Side-chain requirements of a minibinder against MsrA

The target is peptide methionine sulfoxide reductase MsrA.

Target sequence: MEKRLERAMFAGGCFWCMVQPFDKQPGIESVVSGYAGGTVENPTYEQVKTGTTGHYEVVHITYVPELFPFEKLLSLYWPQIDPTDPDGQFHDRGPQYRTAIFYENEEQRALAERSREALEKSGKFKKPIVTSILPMATFYPAEEEHQQFYKKNPMAYKEDREKSGRDEFIYKHWGK

Starting binder sequence: MTIDEALDRLENELVMEVLYAAEQSEIRKGTKEGAEYGFAADILDDAIKAVNEIKEERERAKQ

All structures and effects on binding described here are computed rather than measured, and may be mistaken.

1. The first design puts valine in place of Ala22 and aspartate in place of Glu26, both on the binder's first helix. In the starting binder, which serves as the initial baseline, Ala22 touches the target's Arg114, and Glu26 lies against its Ala110, Leu111 and Arg114. The pair is predicted to be very harmful and is dropped. No reliable bound arrangement emerges. Valine may crowd the arginine, or aspartate may be too short to cover the patch, but the effects cannot be separated.

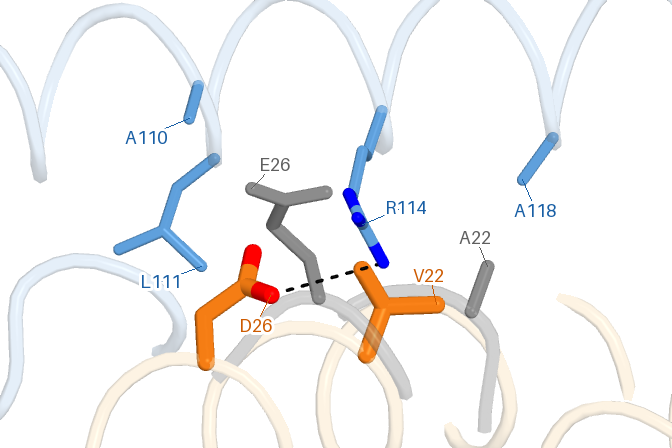
Valine in place of Ala22 and aspartate in place of Glu26, with old side chains gray, new ones orange, and target residues Ala110, Leu111, Arg114 and Ala118 blue. Only one of the repeated predictions is pictured each time, with dashes for its possible hydrogen bonds; the text follows the consensus of the predictions, so the two can differ.

2. Serine is tried in place of Ile27, a first-helix residue that rests on the target's Glu71 and Leu111. This mutation alone is predicted to be severely harmful, so isoleucine stays. The complex can no longer be modelled with confidence, plausibly because a small polar side chain cannot supply the nonpolar surface that covered the target's leucine.

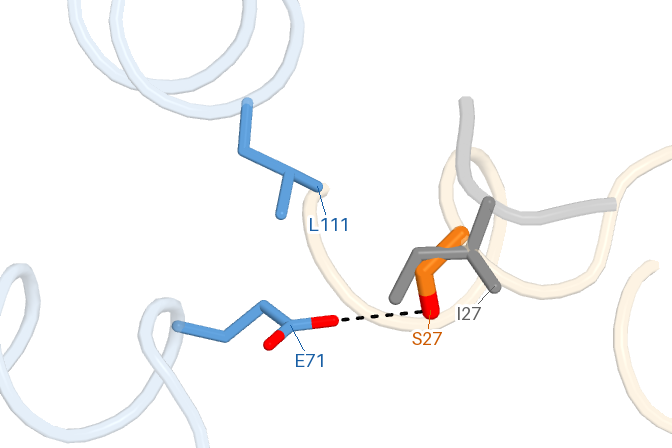
Serine in place of Ile27, beside the target's Glu71 and Leu111.

3. This design carries tyrosine in place of Ala22, the small residue facing the target's Arg114. The change is predicted to do great harm, and the baseline stands. The binder finds no dependable placement, which suggests that an aromatic ring does not fit where the helix runs close to the target.

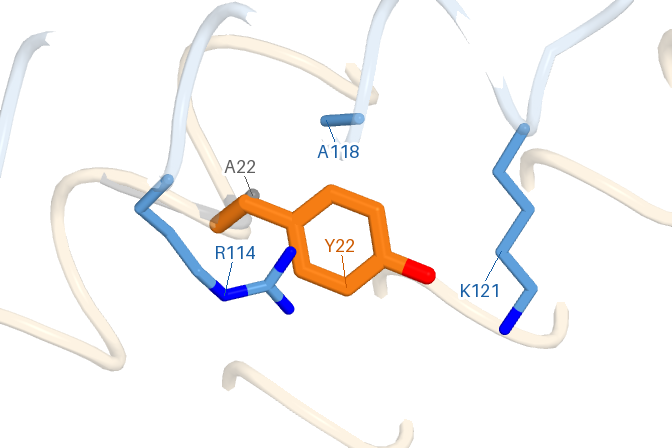
Tyrosine in place of Ala22, superimposed on the baseline pose, with the target's Arg114, Ala118 and Lys121.

4. Phenylalanine in place of Met16 is combined with leucine in place of Ile27. On the first helix, Met16 contacts the target's Ser75, Pro79 and Trp174, while Ile27 meets its Glu71 and Leu111. Together the mutations are predicted to be very harmful, and the design is set aside. Although both positions remain hydrophobic, no convincing complex forms. A rigid ring may fail to follow a surface that flexible methionine accommodates, though this design cannot assign the blame.

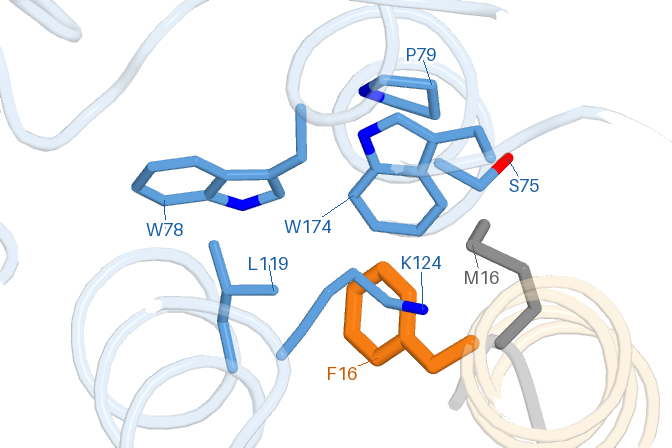
Phenylalanine in place of Met16, among the target's Ser75, Trp78, Pro79, Leu119, Lys124 and Trp174.

5. Isoleucine goes in place of Leu19, which sits midway along the first helix's binding face against the target's Ala118 and Leu119. The mutation is predicted to be helpful, and this design becomes the baseline. Ile19 keeps those contacts and also reaches the target's Ser115. Elsewhere, the binder's Val15 now touches the target's Ser122, while the binder's Glu23 loses its hydrogen bond to the target's Ser115. Branching nearer the backbone probably fits this surface well enough to outweigh that loss.

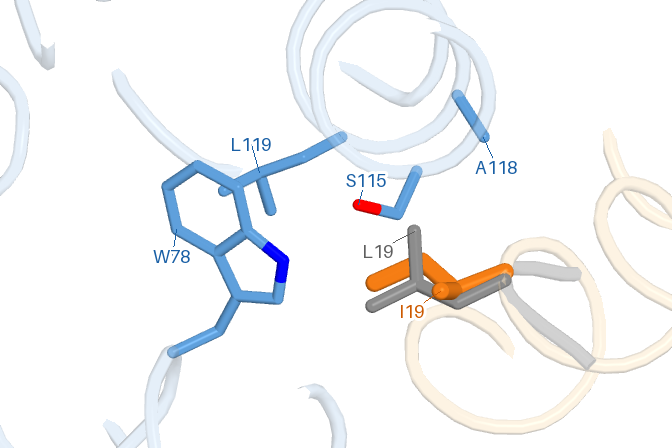
Isoleucine in place of Leu19, with the target's Trp78, Ser115, Ala118 and Leu119.

6. The next design has serine in place of Val15 and tryptophan in place of Glu26. The valine, on the first helix, nestles against the target's Ser122, Lys124 and Trp174, and the glutamate against its Ala110, Leu111 and Arg114. The combination is predicted to be strongly harmful, and neither mutation is kept. With the binding geometry now uncertain, lost nonpolar packing at position 15 and excess bulk at position 26 are both possible causes.

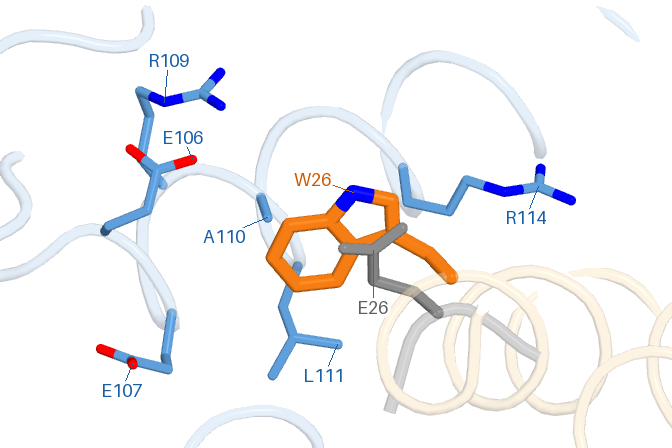
Tryptophan in place of Glu26, overlaid on the baseline pose, with the target's Glu106, Glu107, Arg109, Ala110, Leu111 and Arg114.

7. On the binder's second helix, lysine is put in place of Phe39, which has no lasting contact with the target. The exchange is predicted to be harmless but brings no clear gain, so the baseline keeps phenylalanine. Lysine does not engage the target either, which probably explains why so large a change in chemistry matters so little.

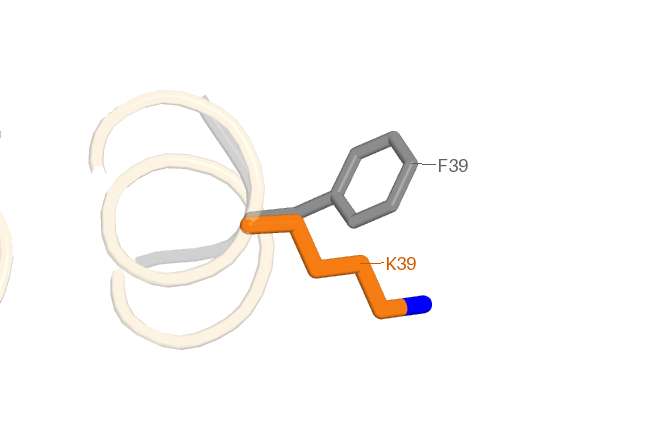
Lysine in place of Phe39, with no target residue near enough to be drawn.

8. Asparagine in place of Ile19 accompanies serine in place of Asp45. Ile19 lies against the target's Ser115, Ala118 and Leu119, and Asp45, on the second helix, touches the target's Lys121 and forms a salt bridge with it. This design is predicted to be very harmful to binding and is discarded. It yields no trustworthy model of the complex. A polar amide on a largely nonpolar patch could be responsible, as could the missing charge pair.

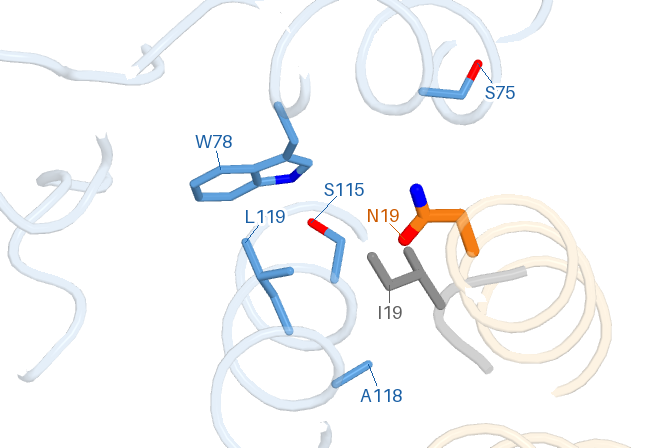
Asparagine in place of Ile19, with the target's Ser75, Trp78, Ser115, Ala118 and Leu119.

9. Alanine in place of Gly34 and aspartate in place of Gly38 alter second-helix positions that make no consistent contact with the target. The pair is predicted to be helpful, and both enter the baseline. Asp38 forms a salt bridge with the target's Arg114, whereas Ala34 stays out of the interface. The new charge pair may contribute, and replacing flexible glycines may also steady the helix, so neither mutation can take sole credit.

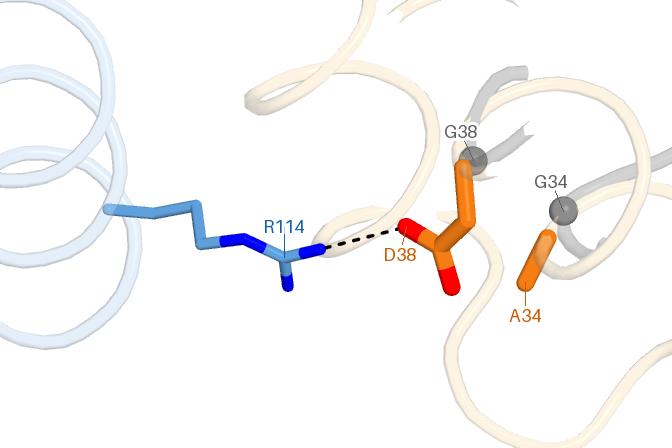
Aspartate in place of Gly38 and alanine in place of Gly34, with the target's Arg114.

10. Glutamine is tested in place of Glu23, which reaches from the first helix to the target's Glu71, Leu111 and Ser115. The mutation is predicted to be harmful, and glutamate is retained. Gln23 touches the same residues, while the binder's Ala22 trades its packing against the target's Arg114 for a backbone hydrogen bond to it. This hints at a small shift of the helix, but the contacts do not clearly explain the loss.

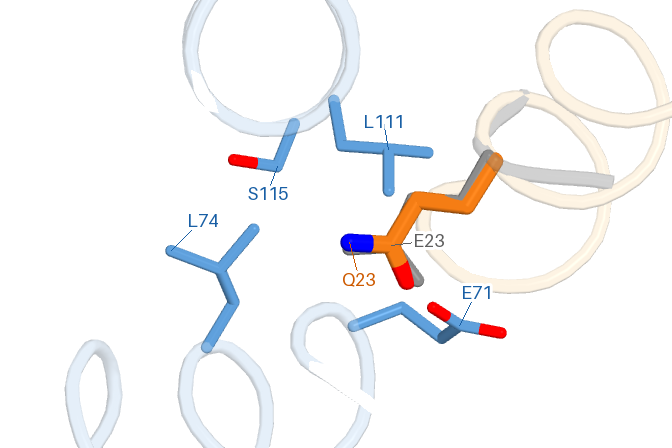
Glutamine in place of Glu23, with the target's Glu71, Leu74, Leu111 and Ser115.

11. Here leucine stands in place of Glu23 and glutamine in place of Glu26. The former glutamate contacts the target's Glu71, Leu111 and Ser115, and the latter its Ala110, Leu111 and Arg114. Predicted to be very harmful, the pair is not adopted. Both new residues keep the same neighbours, but the binder's Ile19 loses touch with the target's Ser115 and Ala118. The mutations may therefore disturb the seating of the helix, with the cost appearing a turn or two away.

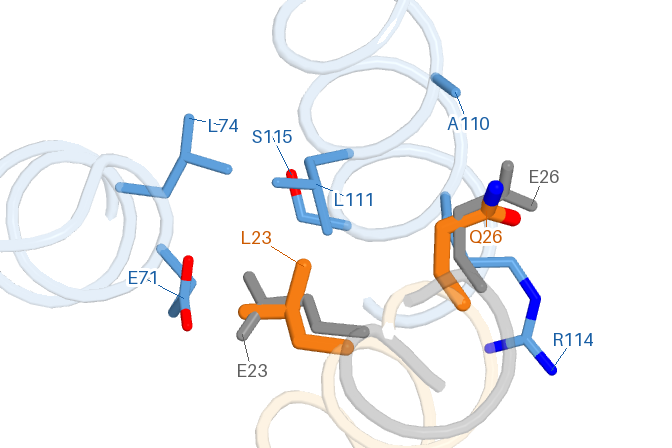
Leucine in place of Glu23 and glutamine in place of Glu26, with the target's Glu71, Leu74, Ala110, Leu111, Arg114 and Ser115.

12. Leucine in place of Asn12 is paired with methionine in place of Ile48. From the first helix, Asn12 hydrogen bonds to the target's Lys124 and to the backbone of its His173 and Trp174, and also leans on that tryptophan. Ile48, on the second helix, touches the target's Ser122. The predicted effect is severely harmful, leaving the baseline as it is. No bound position can be assigned with confidence. Leucine's side chain cannot make the amide's hydrogen bonds, which is a likely cause, although methionine may add to the damage.

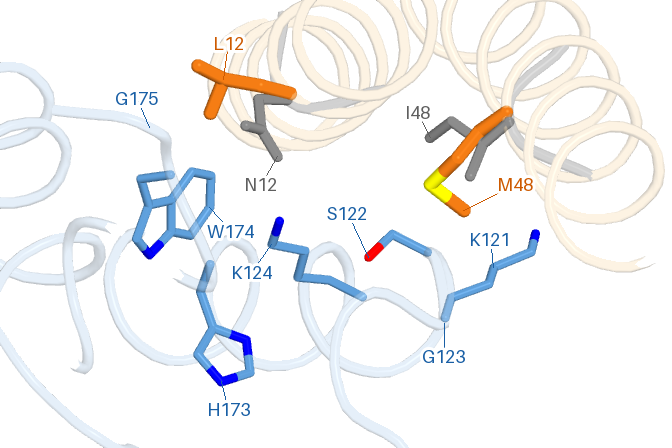
Leucine in place of Asn12 and methionine in place of Ile48, superimposed on the baseline pose, with the target's Lys121, Ser122, Gly123, Lys124, His173, Trp174 and Gly175.

13. Methionine is introduced in place of both Ala22 and Glu26. Each original residue touches the target's Arg114, and the glutamate also covers its Ala110 and Leu111. The double mutation is predicted to be highly harmful and is abandoned. The binder has no well-defined placement. Crowding at position 22 would agree with the valine and tyrosine designs, but the loss of Glu26 could matter as well.

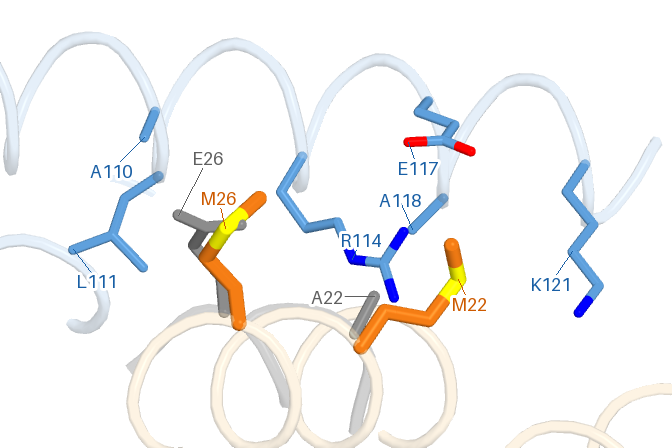
Methionine in place of both Ala22 and Glu26, with the target's Ala110, Leu111, Arg114, Glu117, Ala118 and Lys121.

14. This design places phenylalanine in place of Val15, whose target neighbours are Ser122, Lys124 and Trp174. The larger residue is predicted to be very harmful, so valine remains. Phe15 keeps those neighbours and adds the target's Gly123. The binder's Glu23 regains its hydrogen bond to the target's Ser115, and its Ile27 again meets the target's Glu71, but its Ile48 comes away from the target's Ser122. The ring may wedge the second helix off the surface. Added contacts evidently need not improve predicted binding.

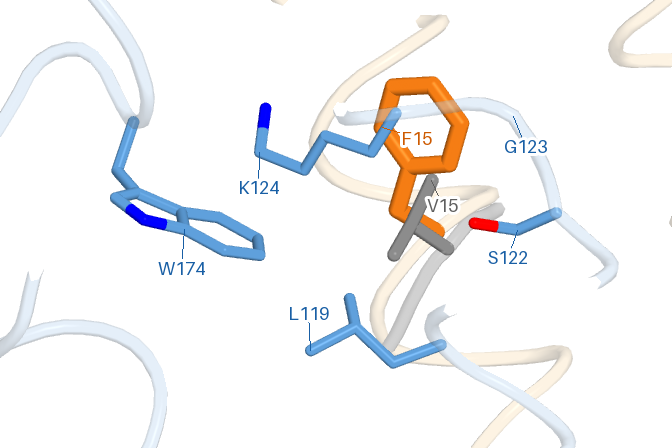
Phenylalanine in place of Val15, with the target's Leu119, Ser122, Gly123, Lys124 and Trp174.

15. Leucine in place of Ile27 is now combined with glutamine in place of Asn52. In the current baseline, Ile27 touches only the target's Leu111, and Asn52, on the second helix, has no stable partner on the target. The mutations are predicted to be helpful, and both are carried forward. Leu27 contacts the target's Glu107 as well as Leu111, and Gln52 hydrogen bonds to the target backbone at Ser122 and Gly123. The binder's Lys49 also gains a hydrogen bond to the backbone of the target's Lys121. Glutamine's extra reach may secure this region, although its contribution is not isolated. Leucine's acceptance here suggests that Phe16 is the greater problem in design 4, albeit on a different baseline.

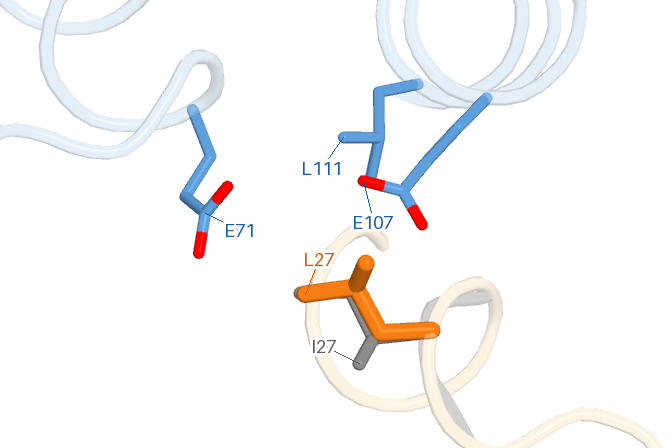
Leucine in place of Ile27, with the target's Glu71, Glu107 and Leu111.

16. Aspartate is put in place of Glu56, a second-helix residue that forms a salt bridge with the target's Lys126. The shortening is predicted to be harmless, with no clear benefit, and the baseline is unchanged. Asp56 makes no persistent contact with the target, so the salt bridge probably adds little, as is common for charge pairs exposed to water.

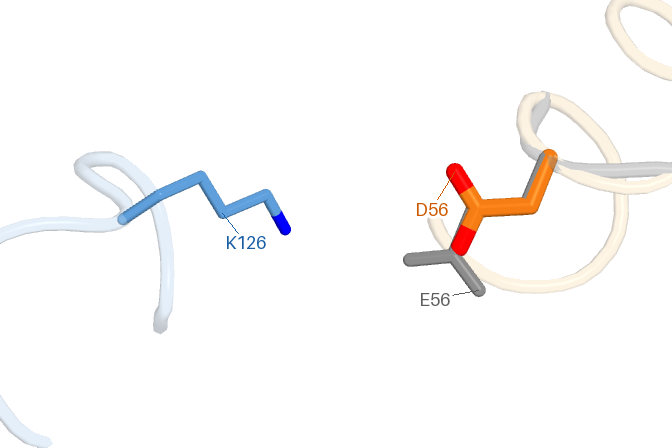
Aspartate in place of Glu56, with the target's Lys126.

Design 15 is the best overall and is predicted to bind far better than the starting binder. It carries isoleucine in place of Leu19, leucine in place of Ile27, alanine in place of Gly34, aspartate in place of Gly38 and glutamine in place of Asn52.

Final binder sequence: MTIDEALDRLENELVMEVIYAAEQSELRKGTKEAAEYDFAADILDDAIKAVQEIKEERERAKQ

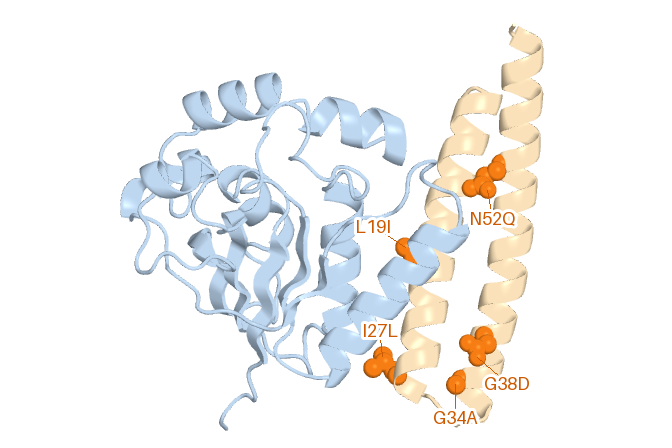
The whole final complex, with the target pale blue, the binder pale orange, and the side chains that differ from the start shown as orange spheres.

Against MsrA, the predictions favor a first helix with closely fitted nonpolar side chains of moderate size. The binder's Val15 and Met16 meet the target's Trp174, its Ile19 covers the target's Ser115, Ala118 and Leu119, and leucine or isoleucine at position 27 covers the target's Leu111. Position 22 fares best as alanine. Among the polar residues, the predictions favor asparagine at position 12, where it bonds to the target backbone, and glutamate at positions 23 and 26. The evidence for positions 12, 16 and 26 comes only from paired mutations and is less certain.

On the second helix, the favored design addresses the target's Lys121 to Gly123 through the charge of the binder's Asp45, the nonpolar surface of its Ile48, and hydrogen bonds from its Lys49 and Gln52. Alanine at position 34 and aspartate at position 38 are jointly preferred to glycines, although the salt bridge to the target's Arg114 does not persist in the final model. Positions 39 and 56 tolerate the changes tried. The predictions argue against bulky residues at positions 15 and 22, a small polar residue at position 27 and probably polar ones at 15 and 19, and replacing the binder's Glu23 even with a neutral side chain of similar shape.